# Substitutions in a minibinder against a bacterial anti-sigma factor antagonist

Target, a bacterial anti-sigma factor antagonist: MKIEKTSENGLEIINVSGTLDLQHVPEFKQQVSGLLKNGQANIVFDLENLEFIDSAGLEALLSTLVTARKIGGFVALAGVKKTVARVFEITHMDKAFEIFSDANEAIEKLARR

Starting binder, 82 residues: MSLFEKVKQTEAYKEALKEAKEEEKKLVEENGFKPEDYIFKIYYYEEDGKFIVLFFLMIINPKYPKPGGLLDRMEIDKKELN

The two are predicted to dock like this:
Amino acid sequence: MKIEKTSENGLEIINVSGTLDLQHVPEFKQQVSGLLKNGQANIVFDLENLEFIDSAGLEALLSTLVTARKIGGFVALAGVKKTVARVFEITHMDKAFEIFSDANEAIEKLARR
Amino acid sequence: MSLFEKVKQTEAYKEALKEAKEEEKKLVEENGFKPEDYIFKIYYYEEDGKFIVLFFLMIINPKYPKPGGLLDRMEIDKKELN
């Protein structure tokens, strides 16, 4: 798993590459927790290079959303590709998250909020 | 009483919890999960004047291919909690 963070227009863009699973969740939560503690709670997860996610990875995204909302922020997802799209569909993640086709679309639409 | 405690008294919450537990039972039976293989989680937050509750099934045994997921979602207008 690789995490790259950038900031654009008041949004924190977090690219998650490779595998987000039970083994990698602690590192993921540590890196995201740092942003949230600093008040950087308007988050877009760019999942373009995400190749695998399990139930623990989905829970990590969801707990991040809940924490961001409690401090007045939000979490959106972008770039869910065919490799993991089925998992998001069968787990109903679209009922919890706003999902954009790519990070650029997310930035364009969310930066105006 | 906290806002979440007020929500738990509503029929909407009781129905959503019941439906989530029924879906949990269905998934557990279909896949043969044992109690140690999964965790039932409840999340809540406020959004746009509403209180949102999410019921999530986390599969914690890596041997299972099914990822669990969102069992149910409910929302209630905060004005109805007075």

The site was mostly helical. One stretch of the target, from Ser55 to Lys70, offered hydrophobic Leu58, Leu62 and Val66 alongside acidic Glu59 and basic Arg69 and Lys70. A second ran from Val87 to Ala96, with a turn at His92. The binder met this surface with three strands and a loop.

All structures and effects described here were computed by structure prediction, and none was measured. Each step was made on the baseline, the best design up to that point, and compared with it. Substitutions always refer to the binder.

## Step 1. Pro67→Thr

The loop substitution Pro67→Thr left predicted affinity about the same. Proline had rested against target Ser55, Val87, Ile90 and Thr91, with a backbone hydrogen bond to Ser55, whereas threonine only grazed Ser55. New contacts may have compensated, as binder Pro65 reached target Phe52 and binder Lys66 reached target Val87. The baseline kept proline.

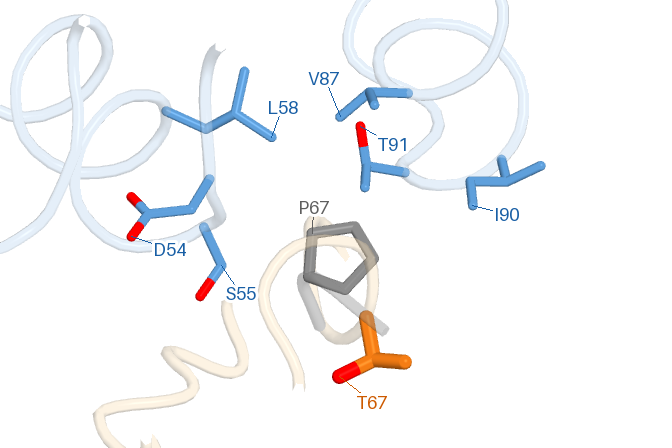
Pro67→Thr near target Ser55, Val87, Ile90 and Thr91, with the old side chain in gray, the new one in orange and target residues in blue. Here and below, any dashes link polar atoms that lie close in one sampled model; only those that persist from model to model count as bonds in the text.

## Step 2. Phe56→Trp and Met58→Ile

Together, Phe56→Trp and Met58→Ile on the second strand were expected to reduce affinity sharply. Phenylalanine had sat against target Leu58, Glu59, Leu62 and Met93, and methionine against target Ala56 and Glu59. The variant could not be placed reliably on the target. A larger ring or a stiffer, branched side chain may have fitted poorly, but the two effects could not be separated. Neither was kept.

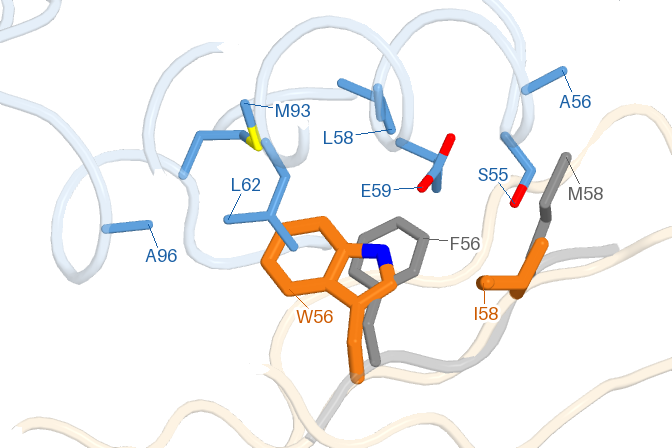
Phe56→Trp and Met58→Ile beside target Ala56, Leu58, Glu59, Leu62 and Met93.

## Step 3. Tyr44→Glu, Leu54→Tyr, Ile59→Val and Gly68→Ser

The combination of Tyr44→Glu, Leu54→Tyr, Ile59→Val and Gly68→Ser came out ahead in the prediction. On the first strand, Glu44 formed a salt bridge with target Lys70, which tyrosine had only brushed. On the second, Tyr54 lay against target Leu62 and Ala96, which the smaller leucine had hardly reached. Val59 kept the backbone hydrogen bond to target Ser55 but lost its packing there, while loop residue Ser68 gained hydrogen bonds to that serine.

Elsewhere, binder Leu70 settled against target His92, and binder Arg73 lost contact with target Lys95. Charge pairing and fuller hydrophobic coverage were plausible contributors, though no single substitution could take the credit. All four entered the baseline.

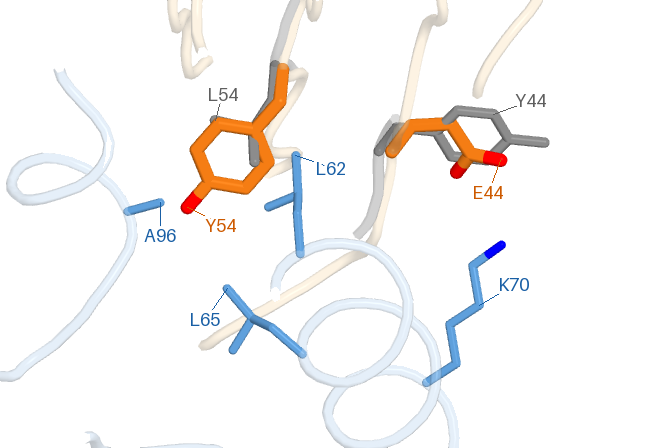
Leu54→Tyr and Tyr44→Glu with target Leu62, Leu65, Lys70 and Ala96.

## Step 4. Lys41→Arg, Glu47→Leu, Met58→Glu and Ser68→Thr

With Lys41→Arg, Glu47→Leu, Met58→Glu and Ser68→Thr, the design fell far behind in the prediction, and its position on the target was uncertain. In the baseline, Lys41 had paired with target Glu59, Glu47 with target Arg69, and Ser68 with target Ser55. Leucine could not form a salt bridge, and glutamate at 58 would have brought negative charge toward target Glu59. Either might have contributed. The set was discarded.

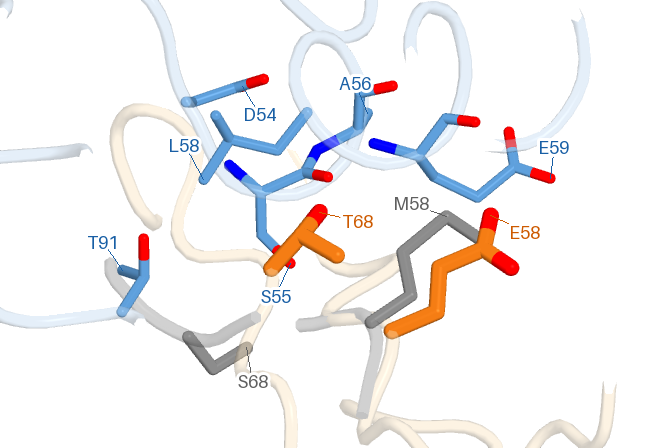
Ser68→Thr and Met58→Glu, overlaid on the earlier design's pose, near target Ser55, Ala56, Glu59 and Thr91.

## Step 5. Ile60→Leu and Pro65→Lys

Two loop substitutions, Ile60→Leu and Pro65→Lys, were expected to enhance affinity. Position 60 only skimmed target Leu22 before and after, and position 65 had no lasting target contact in either form. The contacts did not explain the gain, which may have come from the loop's own conformation. Both were carried forward.

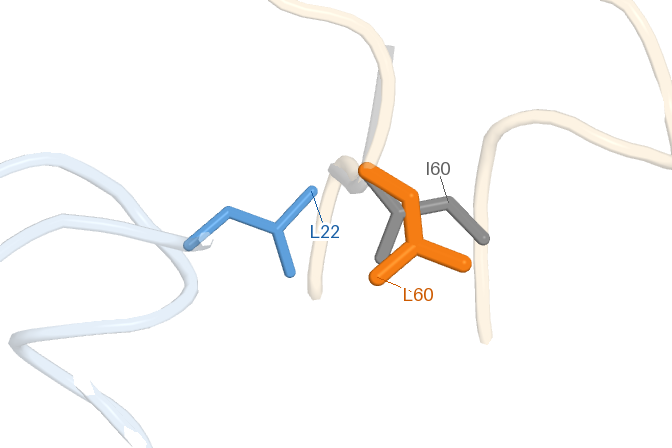
Ile60→Leu next to target Leu22.

## Step 6. Tyr43→Trp

A large drop in predicted affinity followed Tyr43→Trp on the first strand. Tryptophan covered the same target residues, Glu59, Leu62, Ser63 and Val66, but lost tyrosine's hydrogen bond to Glu59. This suggested that the hydroxyl mattered, although the bulkier ring could also have fitted less well. Tyrosine stayed.

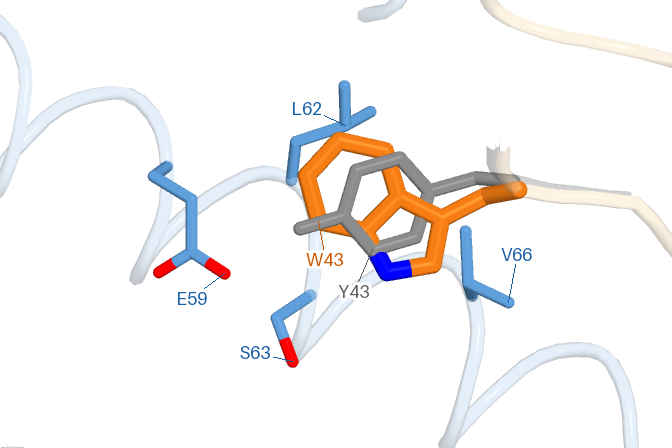
Tyr43→Trp against target Glu59, Leu62, Ser63 and Val66.

## Step 7. Leu70→Ala

Leu70→Ala in the loop came out about level in the prediction. Alanine gave up the packing on target His92 but preserved the backbone-to-backbone hydrogen bond with target Thr91, which needs no particular side chain. Other contacts shifted both ways: binder Tyr54 gained a hydrogen bond to the backbone of target Ala96, for example, while binder Glu44 lost its salt bridge. The baseline was unchanged.

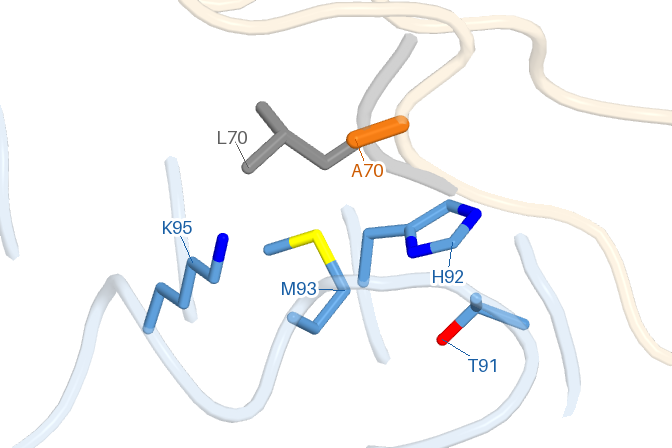
Leu70→Ala beside target Thr91, His92, Met93 and Lys95.

## Step 8. Ser68→Thr

On its own, Ser68→Thr was expected to enhance affinity. Serine's hydrogen bonds to target Ser55 disappeared, as did a backbone bond from binder Leu57 to the same residue. Threonine made only light contact with target Ser55, Leu58 and Thr91. These changes did not account for the improvement, though a branched side chain may have steadied the loop. Thr68 joined the baseline, making it an unlikely sole cause of the loss in step 4.

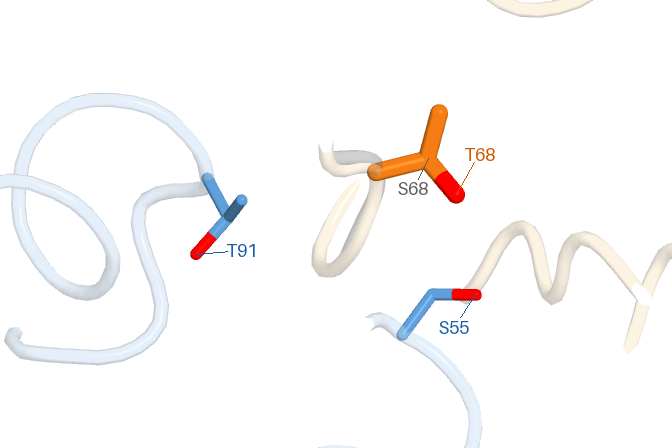
Ser68→Thr near target Ser55 and Thr91.

## Step 9. Tyr45→Leu and Leu70→Phe

The pair Tyr45→Leu and Leu70→Phe came out far behind in the prediction. On the first strand, leucine still touched target Val66 and Lys70 but lost Arg69, whose long side chain can lie along an aromatic ring. In the loop, phenylalanine lost both the backbone bond to target Thr91 and the packing on His92. The salt bridge from binder Glu44 and the contact of binder Pro67 with target Thr91 also went. Either substitution could have been responsible, and both were dropped.

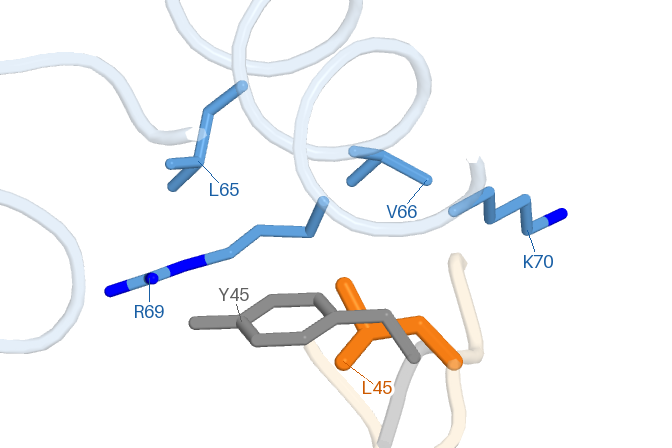
Tyr45→Leu with target Leu65, Val66, Arg69 and Lys70.

## Step 10. Leu3→Glu, Glu44→Tyr, Lys66→Glu and Asp72→Thr

Predicted affinity hardly moved with Leu3→Glu, Glu44→Tyr, Lys66→Glu and Asp72→Thr. Positions 3 and 72 made no persistent target contact, and position 66 grazed target Ile90 with either charge. Tyr44 gave up the salt bridge to target Lys70, so that pairing appeared dispensable, unless the other substitutions offset its loss. None was adopted.

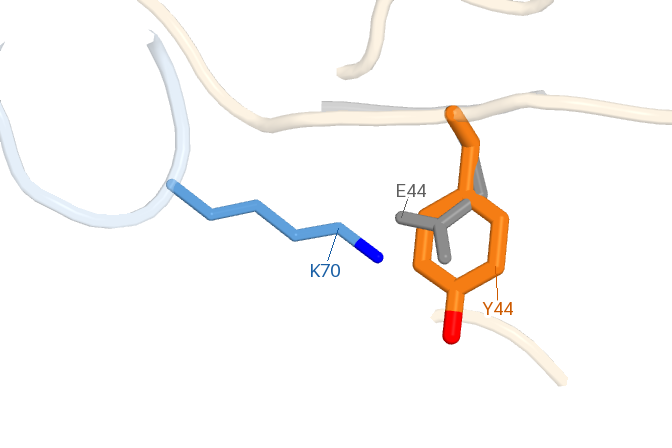
Glu44→Tyr beside target Lys70.

## Step 11. Leu70→Asn

Leu70→Asn was expected to reduce affinity. Asparagine kept the backbone bond to target Thr91 and the packing on His92, and even added a hydrogen bond to the His92 backbone. Since alanine had been tolerated, losing leucine's bulk was an unlikely cause. Shielding a polar amide from water may have cost more than the new bond returned. Leucine remained.

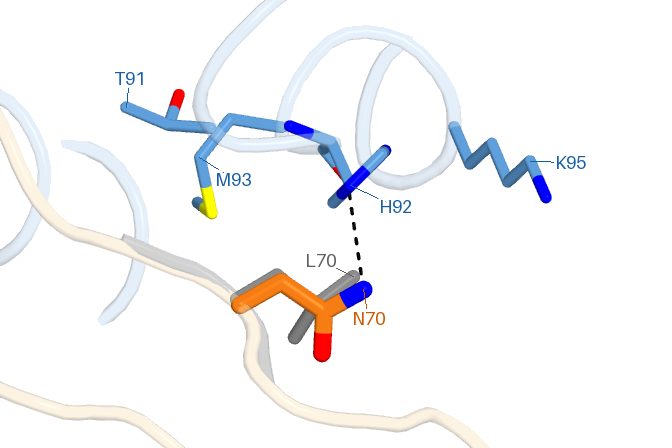
Leu70→Asn near target Thr91, His92, Met93 and Lys95.

## Step 12. Gly69→Leu

Gly69→Leu put the design far behind in the prediction. The loop glycine had lain in slight contact with target Thr91 and Met93, and with leucine no dependable arrangement of the complex emerged. There may have been no room for a side chain, or the loop may have needed backbone angles that glycine adopts most easily. Glycine was retained.

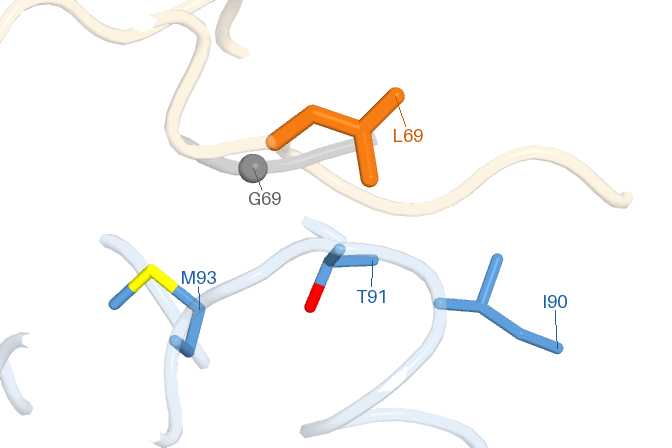
Gly69→Leu, overlaid on the earlier design's pose, with target Ile90, Thr91 and Met93.

## Step 13. Glu47→Asp

No appreciable change in affinity was predicted for Glu47→Asp on the first strand. Glutamate had both leaned on target Arg69 and formed a salt bridge with it, while aspartate, one carbon shorter, scarcely reached it. The close pairing therefore seemed to add little, although the negative charge itself was still present. The baseline kept glutamate.

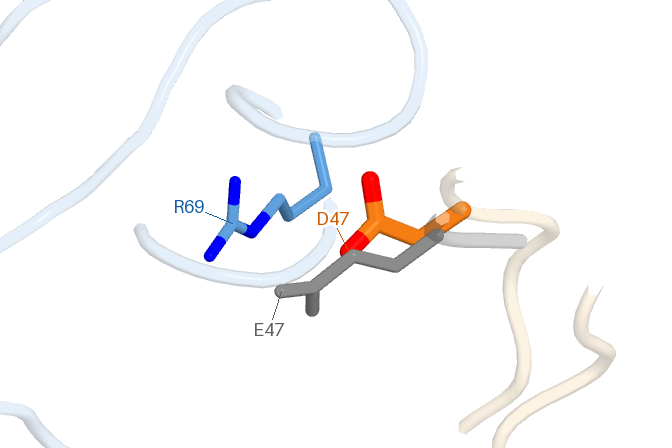
Glu47→Asp opposite target Arg69.

## Step 14. Leu27→Phe, Glu44→Tyr, Leu60→Ile and Thr68→Phe

Combining Leu27→Phe, Glu44→Tyr, Leu60→Ile and Thr68→Phe was expected to reduce affinity. Position 27, in the binder's second helix, had no stable target contact, and Ile60 still only brushed target Leu22. Tyr44 again lost the salt bridge. Phe68 and binder Leu57 each gained a backbone hydrogen bond to target Ser55, without a net benefit. The bulky ring in the loop was one possible cause among several, and the set was not kept.

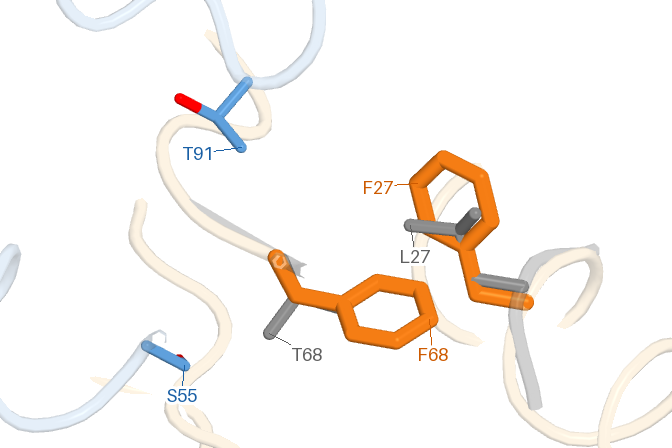
Thr68→Phe and Leu27→Phe, shown with target Ser55 and Thr91.

## Step 15. Tyr45→Arg, Tyr54→Ile, Leu60→Tyr and Gly69→Ala

The variant carrying Tyr45→Arg, Tyr54→Ile, Leu60→Tyr and Gly69→Ala came out far behind in the prediction. Its placement was too uncertain to read new contacts. Arg45 would have put positive charge beside target Arg69 and Lys70, and Ile54 removed the ring that had covered target Leu62 and Ala96. The loop also acquired more bulk at 60 and lost its glycine at 69. Any of these could have contributed, and all were rejected.

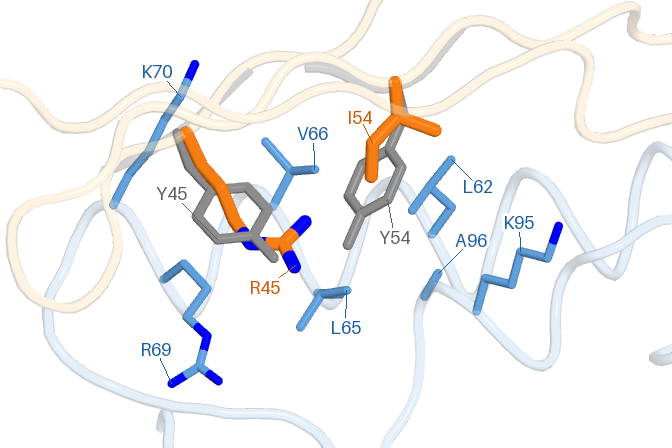
Tyr45→Arg and Tyr54→Ile, overlaid on the earlier design's pose, near target Leu62, Val66, Arg69, Lys70 and Ala96.

## Step 16. Phe56→Asn

Phe56→Asn was expected to reduce affinity greatly. Of phenylalanine's target partners, Leu58, Glu59, Leu62 and Met93, asparagine kept only Leu62. A small polar side chain probably left this largely hydrophobic patch poorly filled, and a new contact between binder Pro67 and target Ile90 did not make up for it. Phenylalanine stayed.

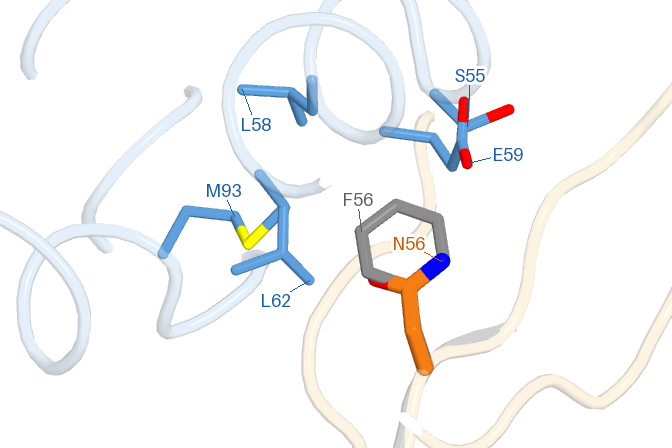
Phe56→Asn among target Leu58, Glu59, Leu62 and Met93.

## Step 17. Val28→Ala, Glu44→Tyr, Val59→Ile and Thr68→Tyr

Val28→Ala, Glu44→Tyr, Val59→Ile and Thr68→Tyr together trailed the baseline by a wide margin in the prediction. Tyr44 lacked the salt bridge, but Ile59 regained packing on target Ser55, and Tyr68 and binder Leu57 made backbone bonds to it. The contacts offered little explanation for so large a loss. An aromatic residue at 68 may have disturbed the loop, or Ala28, a helix residue with no steady target contact, may have loosened the fold. Nothing was carried forward.

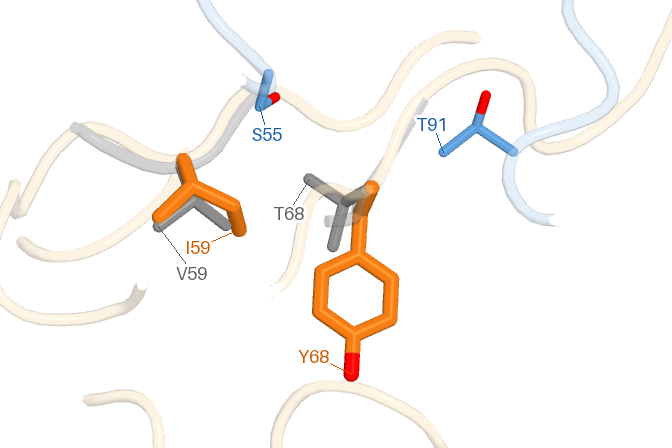
Thr68→Tyr and Val59→Ile near target Ser55 and Thr91.

## Step 18. Met58→Glu and Lys66→Gly

Met58→Glu with Lys66→Gly came out behind in the prediction. Glu58 still lay against target Ala56 and Glu59, but now placed two negative charges close together. Gly66 lost a faint contact with target Ile90, while binder Leu57 and Thr68 gained hydrogen bonds to target Ser55. Charge repulsion was a plausible cause, though added loop flexibility could not be excluded. The baseline stood.

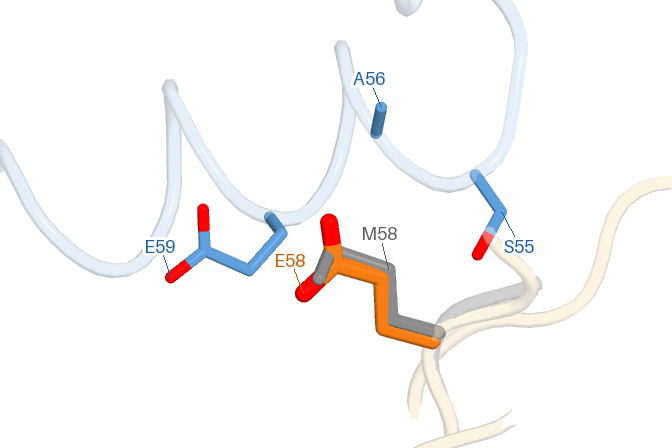
Met58→Glu beside target Ser55, Ala56 and Glu59.

## The final design

The best design overall was the baseline established in step 8. It differed from the start by Tyr44→Glu, Leu54→Tyr, Ile59→Val, Ile60→Leu, Pro65→Lys and Gly68→Thr. It came out far ahead of the starting binder in the prediction, with a confidently modelled interface.

Final sequence: MSLFEKVKQTEAYKEALKEAKEEEKKLVEENGFKPEDYIFKIYEYEEDGKFIVYFFLMVLNPKYKKPTGLLDRMEIDKKELN

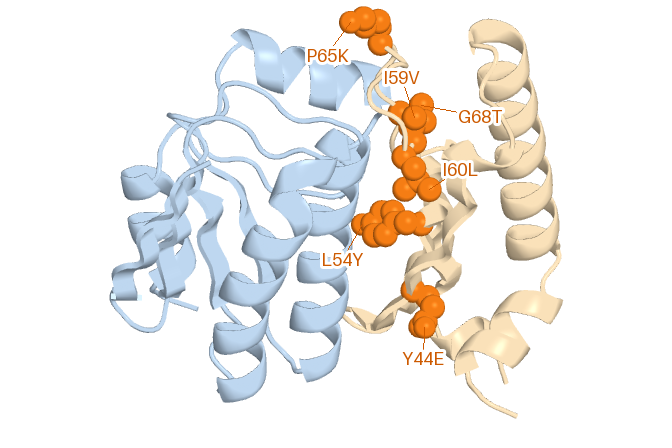
The final complex, with the target in pale blue, the binder in pale orange and the side chains that differ from the start as orange spheres.

## What the predictions favored for this target

The predictions favored aromatic side chains on the binder's strands, laid across the target helix. The clearest cases were Phe56, covering target Leu58, Leu62 and Met93, and Tyr43, combining packing with a hydrogen bond to target Glu59. Tyr45 and Tyr54 extended this surface, though they were changed only alongside other positions.

Around that core, the preferred design paired binder Lys41 with target Glu59 and held uncharged Met58 beside it. Binder Glu44 and Glu47 faced target Lys70 and Arg69, but each of these two salt bridges could be lost with little predicted cost.

In the loop, the predictions favored Thr68, Gly69, and leucine or alanine at 70, with the backbone bond to target Thr91 intact. Leu60 and Lys65 helped as a pair. Tryptophan at 43, asparagine at 56 or 70, and leucine at 69 were each disfavored on their own. Evidence from combined substitutions also argued against tryptophan at 56, an acid at 58 and aromatic rings at 68. Extra hydrogen bonds to target Ser55 or His92 were no reliable guide to better predicted affinity.